# Fitting a nanobody to the flagellar chaperone FliS

Target, the flagellar secretion chaperone FliS from Clostridia: MEAVNKYLEMAVNTAPPERLLLMLYDGAINFLSRAIGAIEARDFAEANRLIIRVEEIVTELKNSLNHQYEISQHLERVYDFFLSRLFAANVAKDTEVLREVQQHLRELREAWAGIVSQRAGVSFPPSFKGPEV

Starting nanobody (VHH): QVQLQESGGGLVQAGGSLRLSCAASGTISRYFAVGWYRQAPGKEREFVATINVFDLTDYADSVKGRFTISRDNAKNTVYLQMNSLKPEDTAVYYCAVFGRRGSGDSYWGQGTQVTVSS

Folding the sequences together gives this model.
């Protein structure tokens, strides 16, 4: 291993994983806005594509959970709830269900943003409760 | 494991443009995110830009509006278009890929020098 590669490996831990996390939330929120617009314009093929993209993002959030913490089990149930609601909304082209999932994602995103700004040792937002599941 | 090779660096006058390329020996779409970082002499490495598997992008504040990251999965290549270059953009630019699942997996290229003269 070259000395340059060794320095880069030591510095990789300074990459902001929280930045990557917030990008996923912001992307899902944006794709949901576009999906709602597509349904209202009766572009159901585009709506389907966008909702599936949101499902893929939520699946990534779920698969990234660190199960060493009990709060991860709660977040996993929340993400599974989102996936179930997204699937049902896509079948029914139900924009109200999409708006509900979007609002939950905004709340979660803001809770994470608060944690990131404080640099606390907590991996998950302590005040987030999510929808009842 | 992937091997990454940066290219497109060089000497350019302030206000000019460069396009960096990052060619991968393995499939880069297998990784969650690909990014560009830079390190100036005597400074710590800093984030420049990233693109993930969903084509979502993010940029450091210092480069927003001037730099654009893009990906060509068919060519297994990531690009950084650098416009309106400033002397403070002078650095070695590194391409990196990041894995999923919180493993901390990352693979880095050897870097390409970008020098912006005033």
């Amino acid at each position: 291993m070259e000395a340059v590669n060794k320095y880069l490996e030591m510095a990789v831990n300074t990459a902001p994983p929280e930045r990557l996390l917030l990008m996923l939330y912001d992307g899902a929120i944006n794709f949901l806005s576009r999906a709602i617009g597509a349904i209202e314009a009766r572009d159901f093929a585009e709506a389907n594509r966008l909702i599936i993209r949101v499902e893929e993002i939520v699946t990534e959030l779920k698969n990234s959970l660190n199960h060493q913490y009990e709060i991860s089990q709660h977040l996993e149930r929340v993400y599974d709830f989102f996936l179930s609601r997204l699937f049902a909304a896509n079948v029914a082209k139900d924009t109200e269900v999409l708006r509900e999932v979007q609002q939950h994602l905004r709340e979660l995103r803001e809770a994470w943003a608060g944690i990131v700004s404080q640099r606390a040792g907590v991996s998950f937002p302590p005040s987030f409760k999510g929808p009842e599941v | 494991q992937v091997q990454l090779q940066e290219s497109g660096g060089g000497l350019v006058q302030a206000g000019g443009s460069l396009r960096l390329s990052c060619a991968a020996s393995g499939t880069i779409s297998r990784y969650f995110a690909v990014g560009w970082y830079r390190q100036a002499p005597g400074k710590e490495r800093e984030f420049v830009a990233t693109i993930n598997v969903f084509d979502l992008t993010d940029y450091a504040d210092s480069v927003k509006g001037r730099f654009t990251i893009s990906r060509d999965n068919a060519k297994n290549t990531v690009y950084l278009q650098m416009n309106s270059l400033k002397p403070e953009d002078t650095a070695v630019y590194y391409c990196a890929v990041f894995g999923r699942r919180g493993s901390g997996d990352s693979y880095w290229g050897q870097g390409t020098q970008v020098t912006v003269s005033s």

The site on FliS is mostly helical, with a hydrophobic patch (L20, M23, L24, I57) bordered by charged residues (R19, R53, E56, E60). Numbering runs sequentially along each chain, without an antibody scheme, and every swap is in the binder. All structures and outcomes here come from computing and comparing predicted interfaces, and none is measured.

## Step 1: D58→Y and R100→Q

D58 in CDR2 forms a salt bridge with target R19 and rests against M23, while R100 in CDR3 pairs with target E60. The variant ranks far worse than the start, with no reliable pose. Both swaps remove a charge, so losing the bridges is a likely cause, though their shares can't be separated.

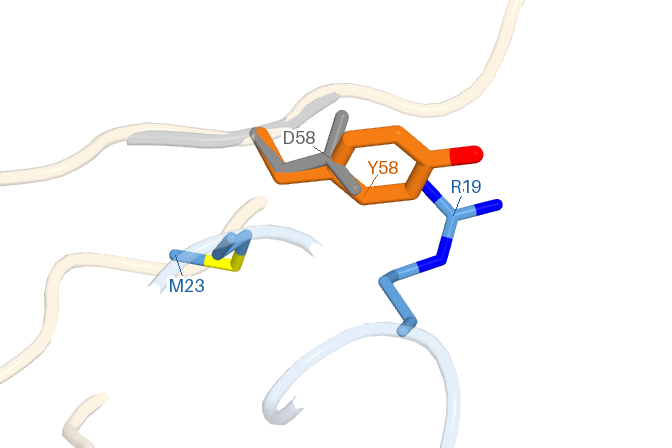
D58→Y overlaid on the earlier pose near target R19 and M23, with the old side chain gray, the new one orange and target residues blue. In every panel, a dashed line is a polar contact in that particular model; the description keeps to bonds found in a majority of the models.

## Step 2: F54→Y and L56→Q

In CDR2, F54 lies against target L24, R53, E56, I57 and E60, and L56 covers target M23, G27 and F31. The pair is predicted to diminish binding sharply, and the binder's placement becomes uncertain. Adding polarity at two hydrophobic contacts may be too much for this background.

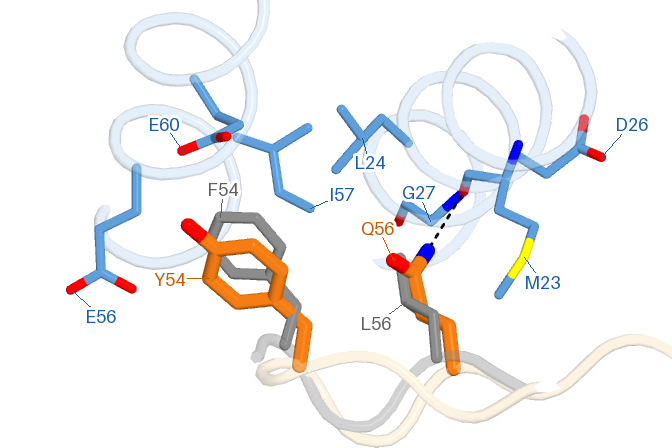
F54→Y and L56→Q with target M23, L24, G27, E56, I57 and E60.

## Step 3: F54→Y and G102→S

The ring that sits on target L24 and I57 again gains a hydroxyl, this time alongside a swap at G102, a CDR3 residue with no lasting contact. This ranks far worse. No dependable complex emerges to show which swap is responsible.

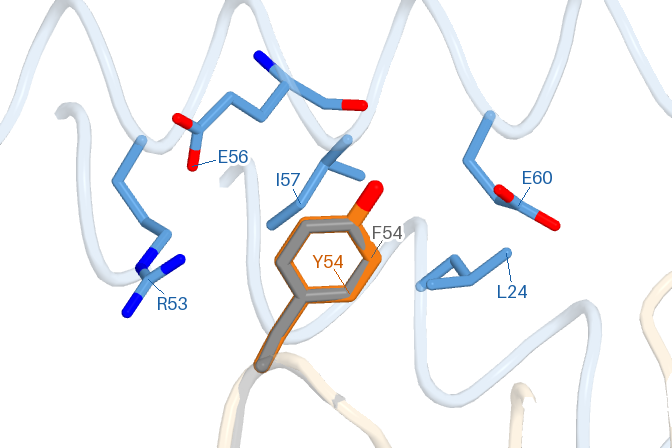
F54→Y superimposed on the earlier pose, among target L24, R53, E56, I57 and E60.

## Step 4: Y59→H and F98→P

Y59 in CDR2 only grazes target R19, and F98 in CDR3 brushes target A15. Predicted binding diminishes greatly, leaving no convincing pose. Such light contacts don't explain the loss, although proline could distort the base of CDR3.

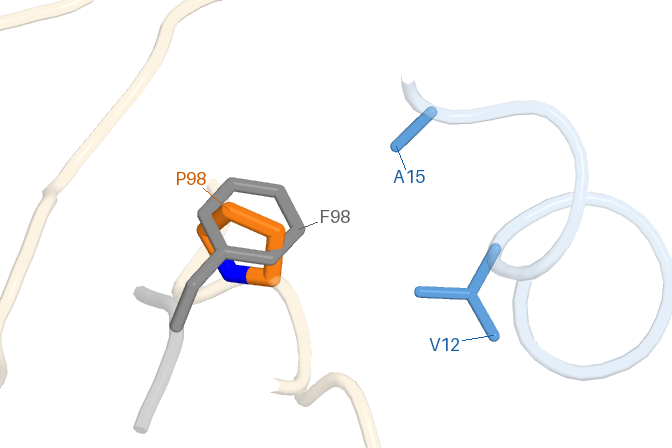
F98→P placed on the earlier pose beside target V12 and A15.

## Step 5: R100→W and S106→R

R100 makes the salt bridge to target E60, while S106, further along CDR3, has no regular partner. The result ranks far worse and cannot be placed reliably, so the start remains the working design. Tryptophan cannot form that bridge, and the new arginine apparently doesn't compensate.

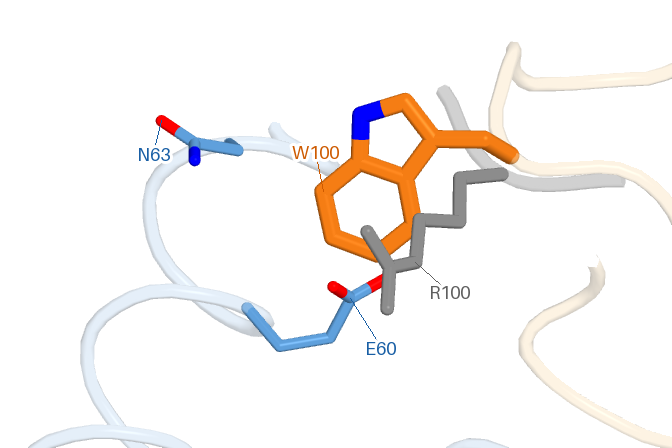
R100→W overlaid on the earlier pose near target E60 and N63.

## Step 6: F32→L and L56→Q

F32 in CDR1 sits on target L20, L24 and E60, and L56 on target M23, G27 and F31. Together the swaps are predicted to boost binding, and both enter the working design.

L32 keeps the same partners, while Q56 just skims target M23 and L24. The binder shifts: R101 takes over the target E60 bridge from R100, and G102 makes a backbone-to-backbone hydrogen bond with target N63. Meanwhile F54 leaves target R53, and D58 leaves target M23. The smaller leucine may let the loops settle differently while staying hydrophobic, but neither swap is tested alone.

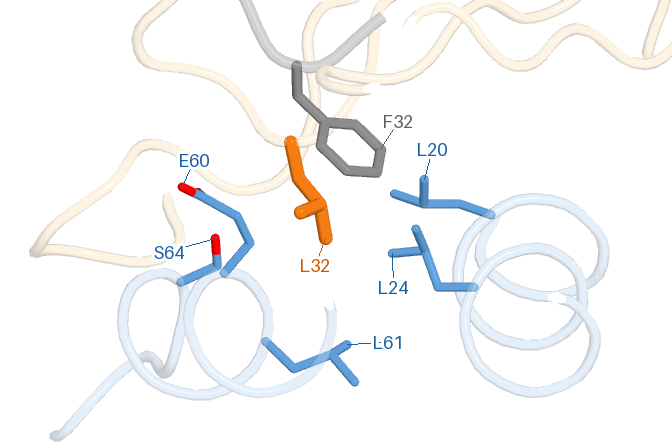
F32→L with target L20, L24, E60, L61 and S64.

## Step 7: N52→M and F98→V

N52 in CDR2 leans on target M23, and F98 now lightly touches target L20. Against the working design this ranks far worse, with no trustworthy pose. Methionine may be too long for its space, or valine may support CDR3 less well than a ring.

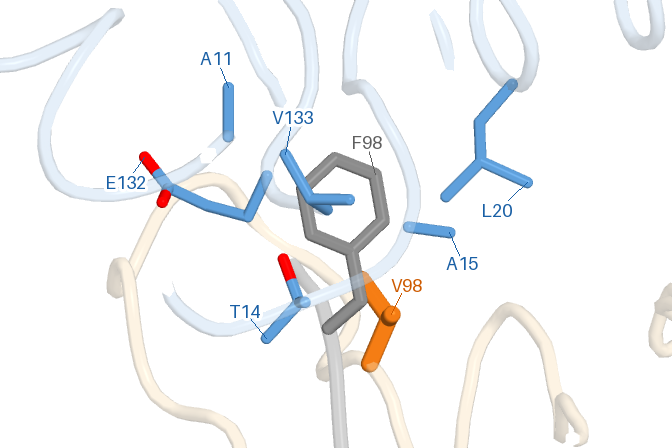
F98→V near target A11, T14, A15 and L20.

## Step 8: L32→K and N52→L

L32 contacts target L20, L24 and E60, and N52 contacts target M23. The swaps are expected to diminish binding heavily, and the model finds no clear placement. Lysine could pair with a glutamate, but burying its charge against leucines is probably costly. Both hydrophobic replacements for N52 have now fared badly, each with a second swap that could be responsible.

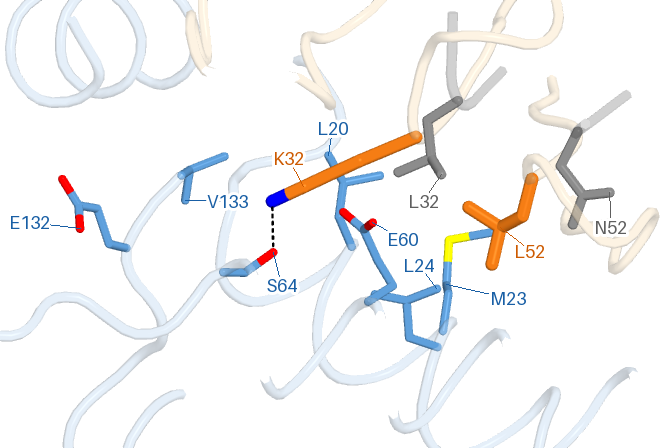
L32→K and N52→L with target L20, M23, L24 and E60.

## Step 9: R101→G and G102→S

R101 bridges to target E60 and lies against N63, whose backbone bonds with binder G102. The variant ranks better, and both swaps carry forward.

G101 makes only glancing contacts, and S102 rests on target N66. As the pose moves, R100 regains target E60, F54 regains target R53, and D58 regains target M23. Removing one of two neighboring arginines may let the other hold the glutamate in an orientation that suits CDR2.

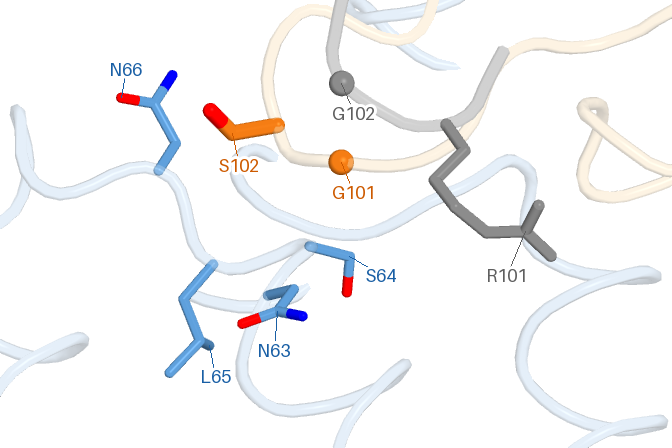
R101→G and G102→S near target N63, S64, L65 and N66, with the old binder laid onto the new pose.

## Step 10: I28→L and F54→Y

I28 in CDR1 has no persistent contact, and F54 nestles against target L24, R53, E56 and I57. This pair is predicted to boost binding and joins the working design.

L28 stays off the target. Y54 keeps the ring's contacts, extends them to target E60, and hydrogen bonds to both E60 and the backbone of target E56. Tyrosine plausibly suits this boundary between hydrophobic and polar surface, though L28 may contribute. The same swap was in the poorly ranked variants of steps 2 and 3, so its value seems to depend on the surrounding sequence.

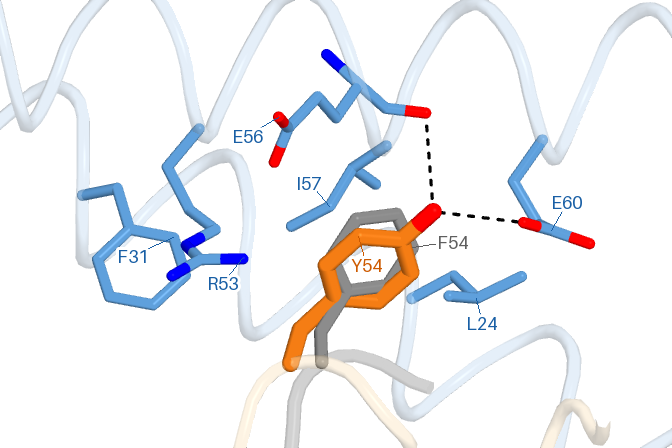
F54→Y among target L24, F31, R53, E56, I57 and E60.

## Step 11: L32→G and D105→V

L32 covers target L20, L24 and E60, while D105 in CDR3 only brushes target K129. The variant ranks far worse. Neither new residue holds a contact, the binder moves, and Y54 loses its bond to the target E56 backbone. Stripping a side chain off the hydrophobic patch looks like the larger cost.

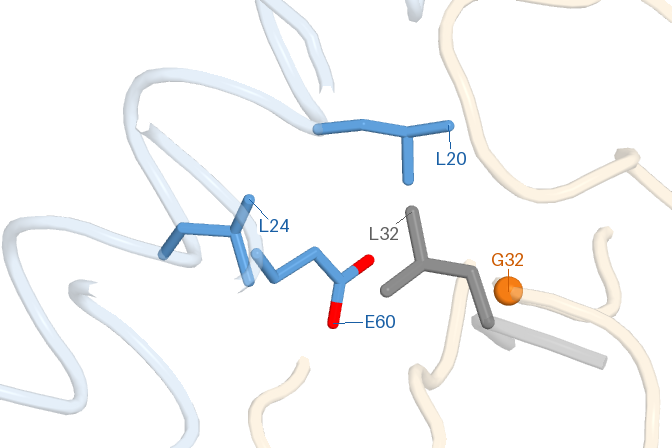
L32→G beside target L20, L24 and E60.

## Step 12: G99→S

G99 in CDR3 makes no consistent contact with FliS. This single swap boosts predicted binding and is kept. The pose shifts, but S99 has no steady partner either, so contacts don't explain the gain. Serine might restrict the loop's flexibility next to R100.

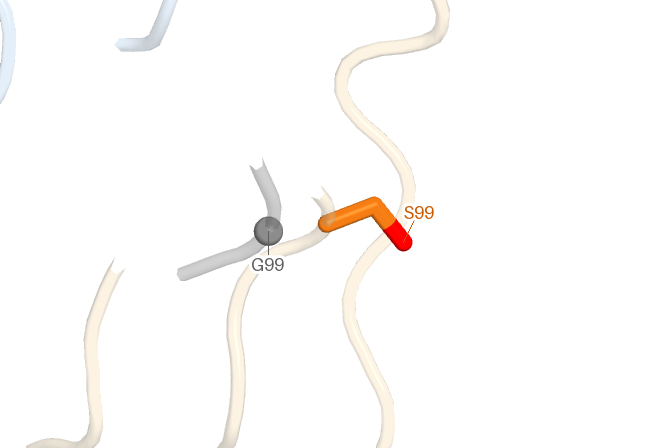
G99→S, with no target residue close enough to draw.

## Step 13: T50→D and G101→D

T50 in CDR2 presses on target M23, and G101 grazes target E60, N63 and S64. Modelled binding diminishes steeply, and no pose is credible. Either acid could be at fault, since one would face a hydrophobic methionine and the other a like-charged glutamate.

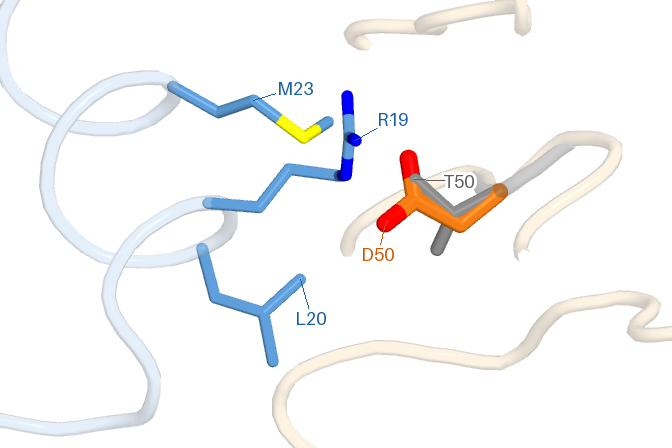
T50→D superimposed on the earlier pose near target R19, L20 and M23.

## Step 14: Y54→H and S102→T

Y54 spans target L24, R53, E56, I57 and E60, while S102 by now only skims target N63 through N66. This ranks far worse. In a shifted pose, H54 still hydrogen bonds to target E60 and gains a backbone hydrogen bond with R53, but it loses target L24 and the E56 backbone bond. T102 keeps the same faint contacts, which points toward the smaller, more polar ring as the problem.

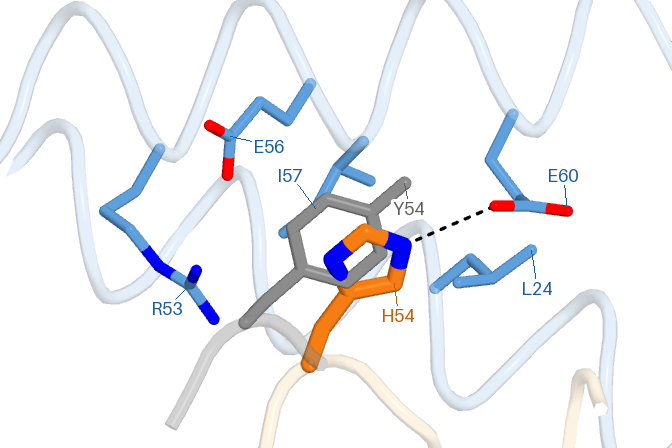
Y54→H with target L24, R53, E56, I57 and E60.

## Step 15: Y54→F and D58→N

Y54 hydrogen bonds to target E56 and E60, and D58 pairs with target R19 while touching M23. The swaps are predicted to diminish binding severely, with no settled pose. Both roughly preserve shape, which suggests that the hydroxyl, the negative charge or both matter here.

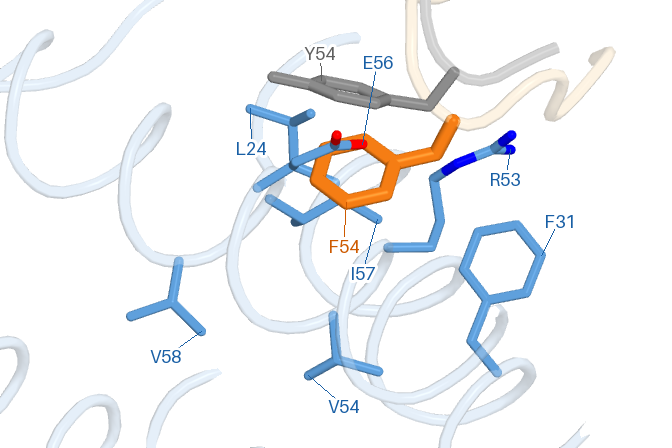
Y54→F overlaid on the earlier pose among target L24, F31, R53, E56 and I57.

## The resulting design

The best design comes from step 12 and ranks far better than the start, with a confidently predicted interface. It carries I28→L, F32→L, F54→Y, L56→Q, G99→S, R101→G and G102→S.

Final sequence: QVQLQESGGGLVQAGGSLRLSCAASGTLSRYLAVGWYRQAPGKEREFVATINVYDQTDYADSVKGRFTISRDNAKNTVYLQMNSLKPEDTAVYYCAVFSRGSSGDSYWGQGTQVTVSS

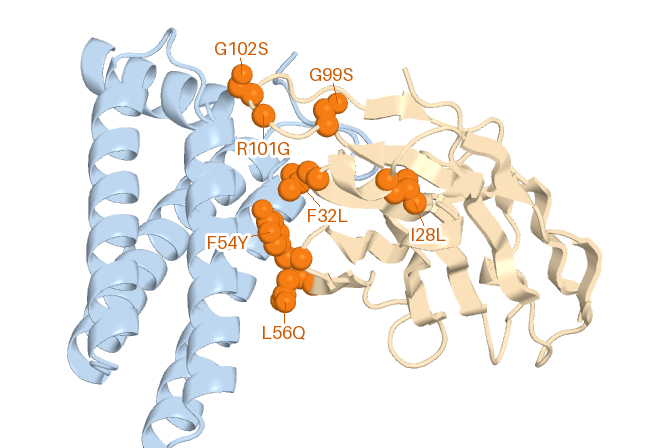
The whole final complex, with FliS pale blue, the binder pale orange and side chains that differ from the start as orange spheres.

## What FliS wants from a binder

The predictions favor a covered hydrophobic patch with matched charges at its edges. Binder L32 lies on target L20 and L24, with binder A33 and F98 adding cover over L20. The compact, neutral T50 and N52 sit on target M23. At the edges, an acid at binder position 58 pairs with target R19, which framework F47 also contacts, and an arginine at position 100 pairs with target E60.

Binder position 54 does best with a large aromatic ring, and in the final background tyrosine provides both packing and hydrogen bonds. Small, neutral residues are favored around R100.

Avoid neutralizing D58 or R100, putting charges against the hydrophobic patch, removing the side chain at position 32, or shrinking the ring at 54. Each of these warnings is inferred from paired swaps, and a swap that ranks poorly in one combination can be worth retrying in another.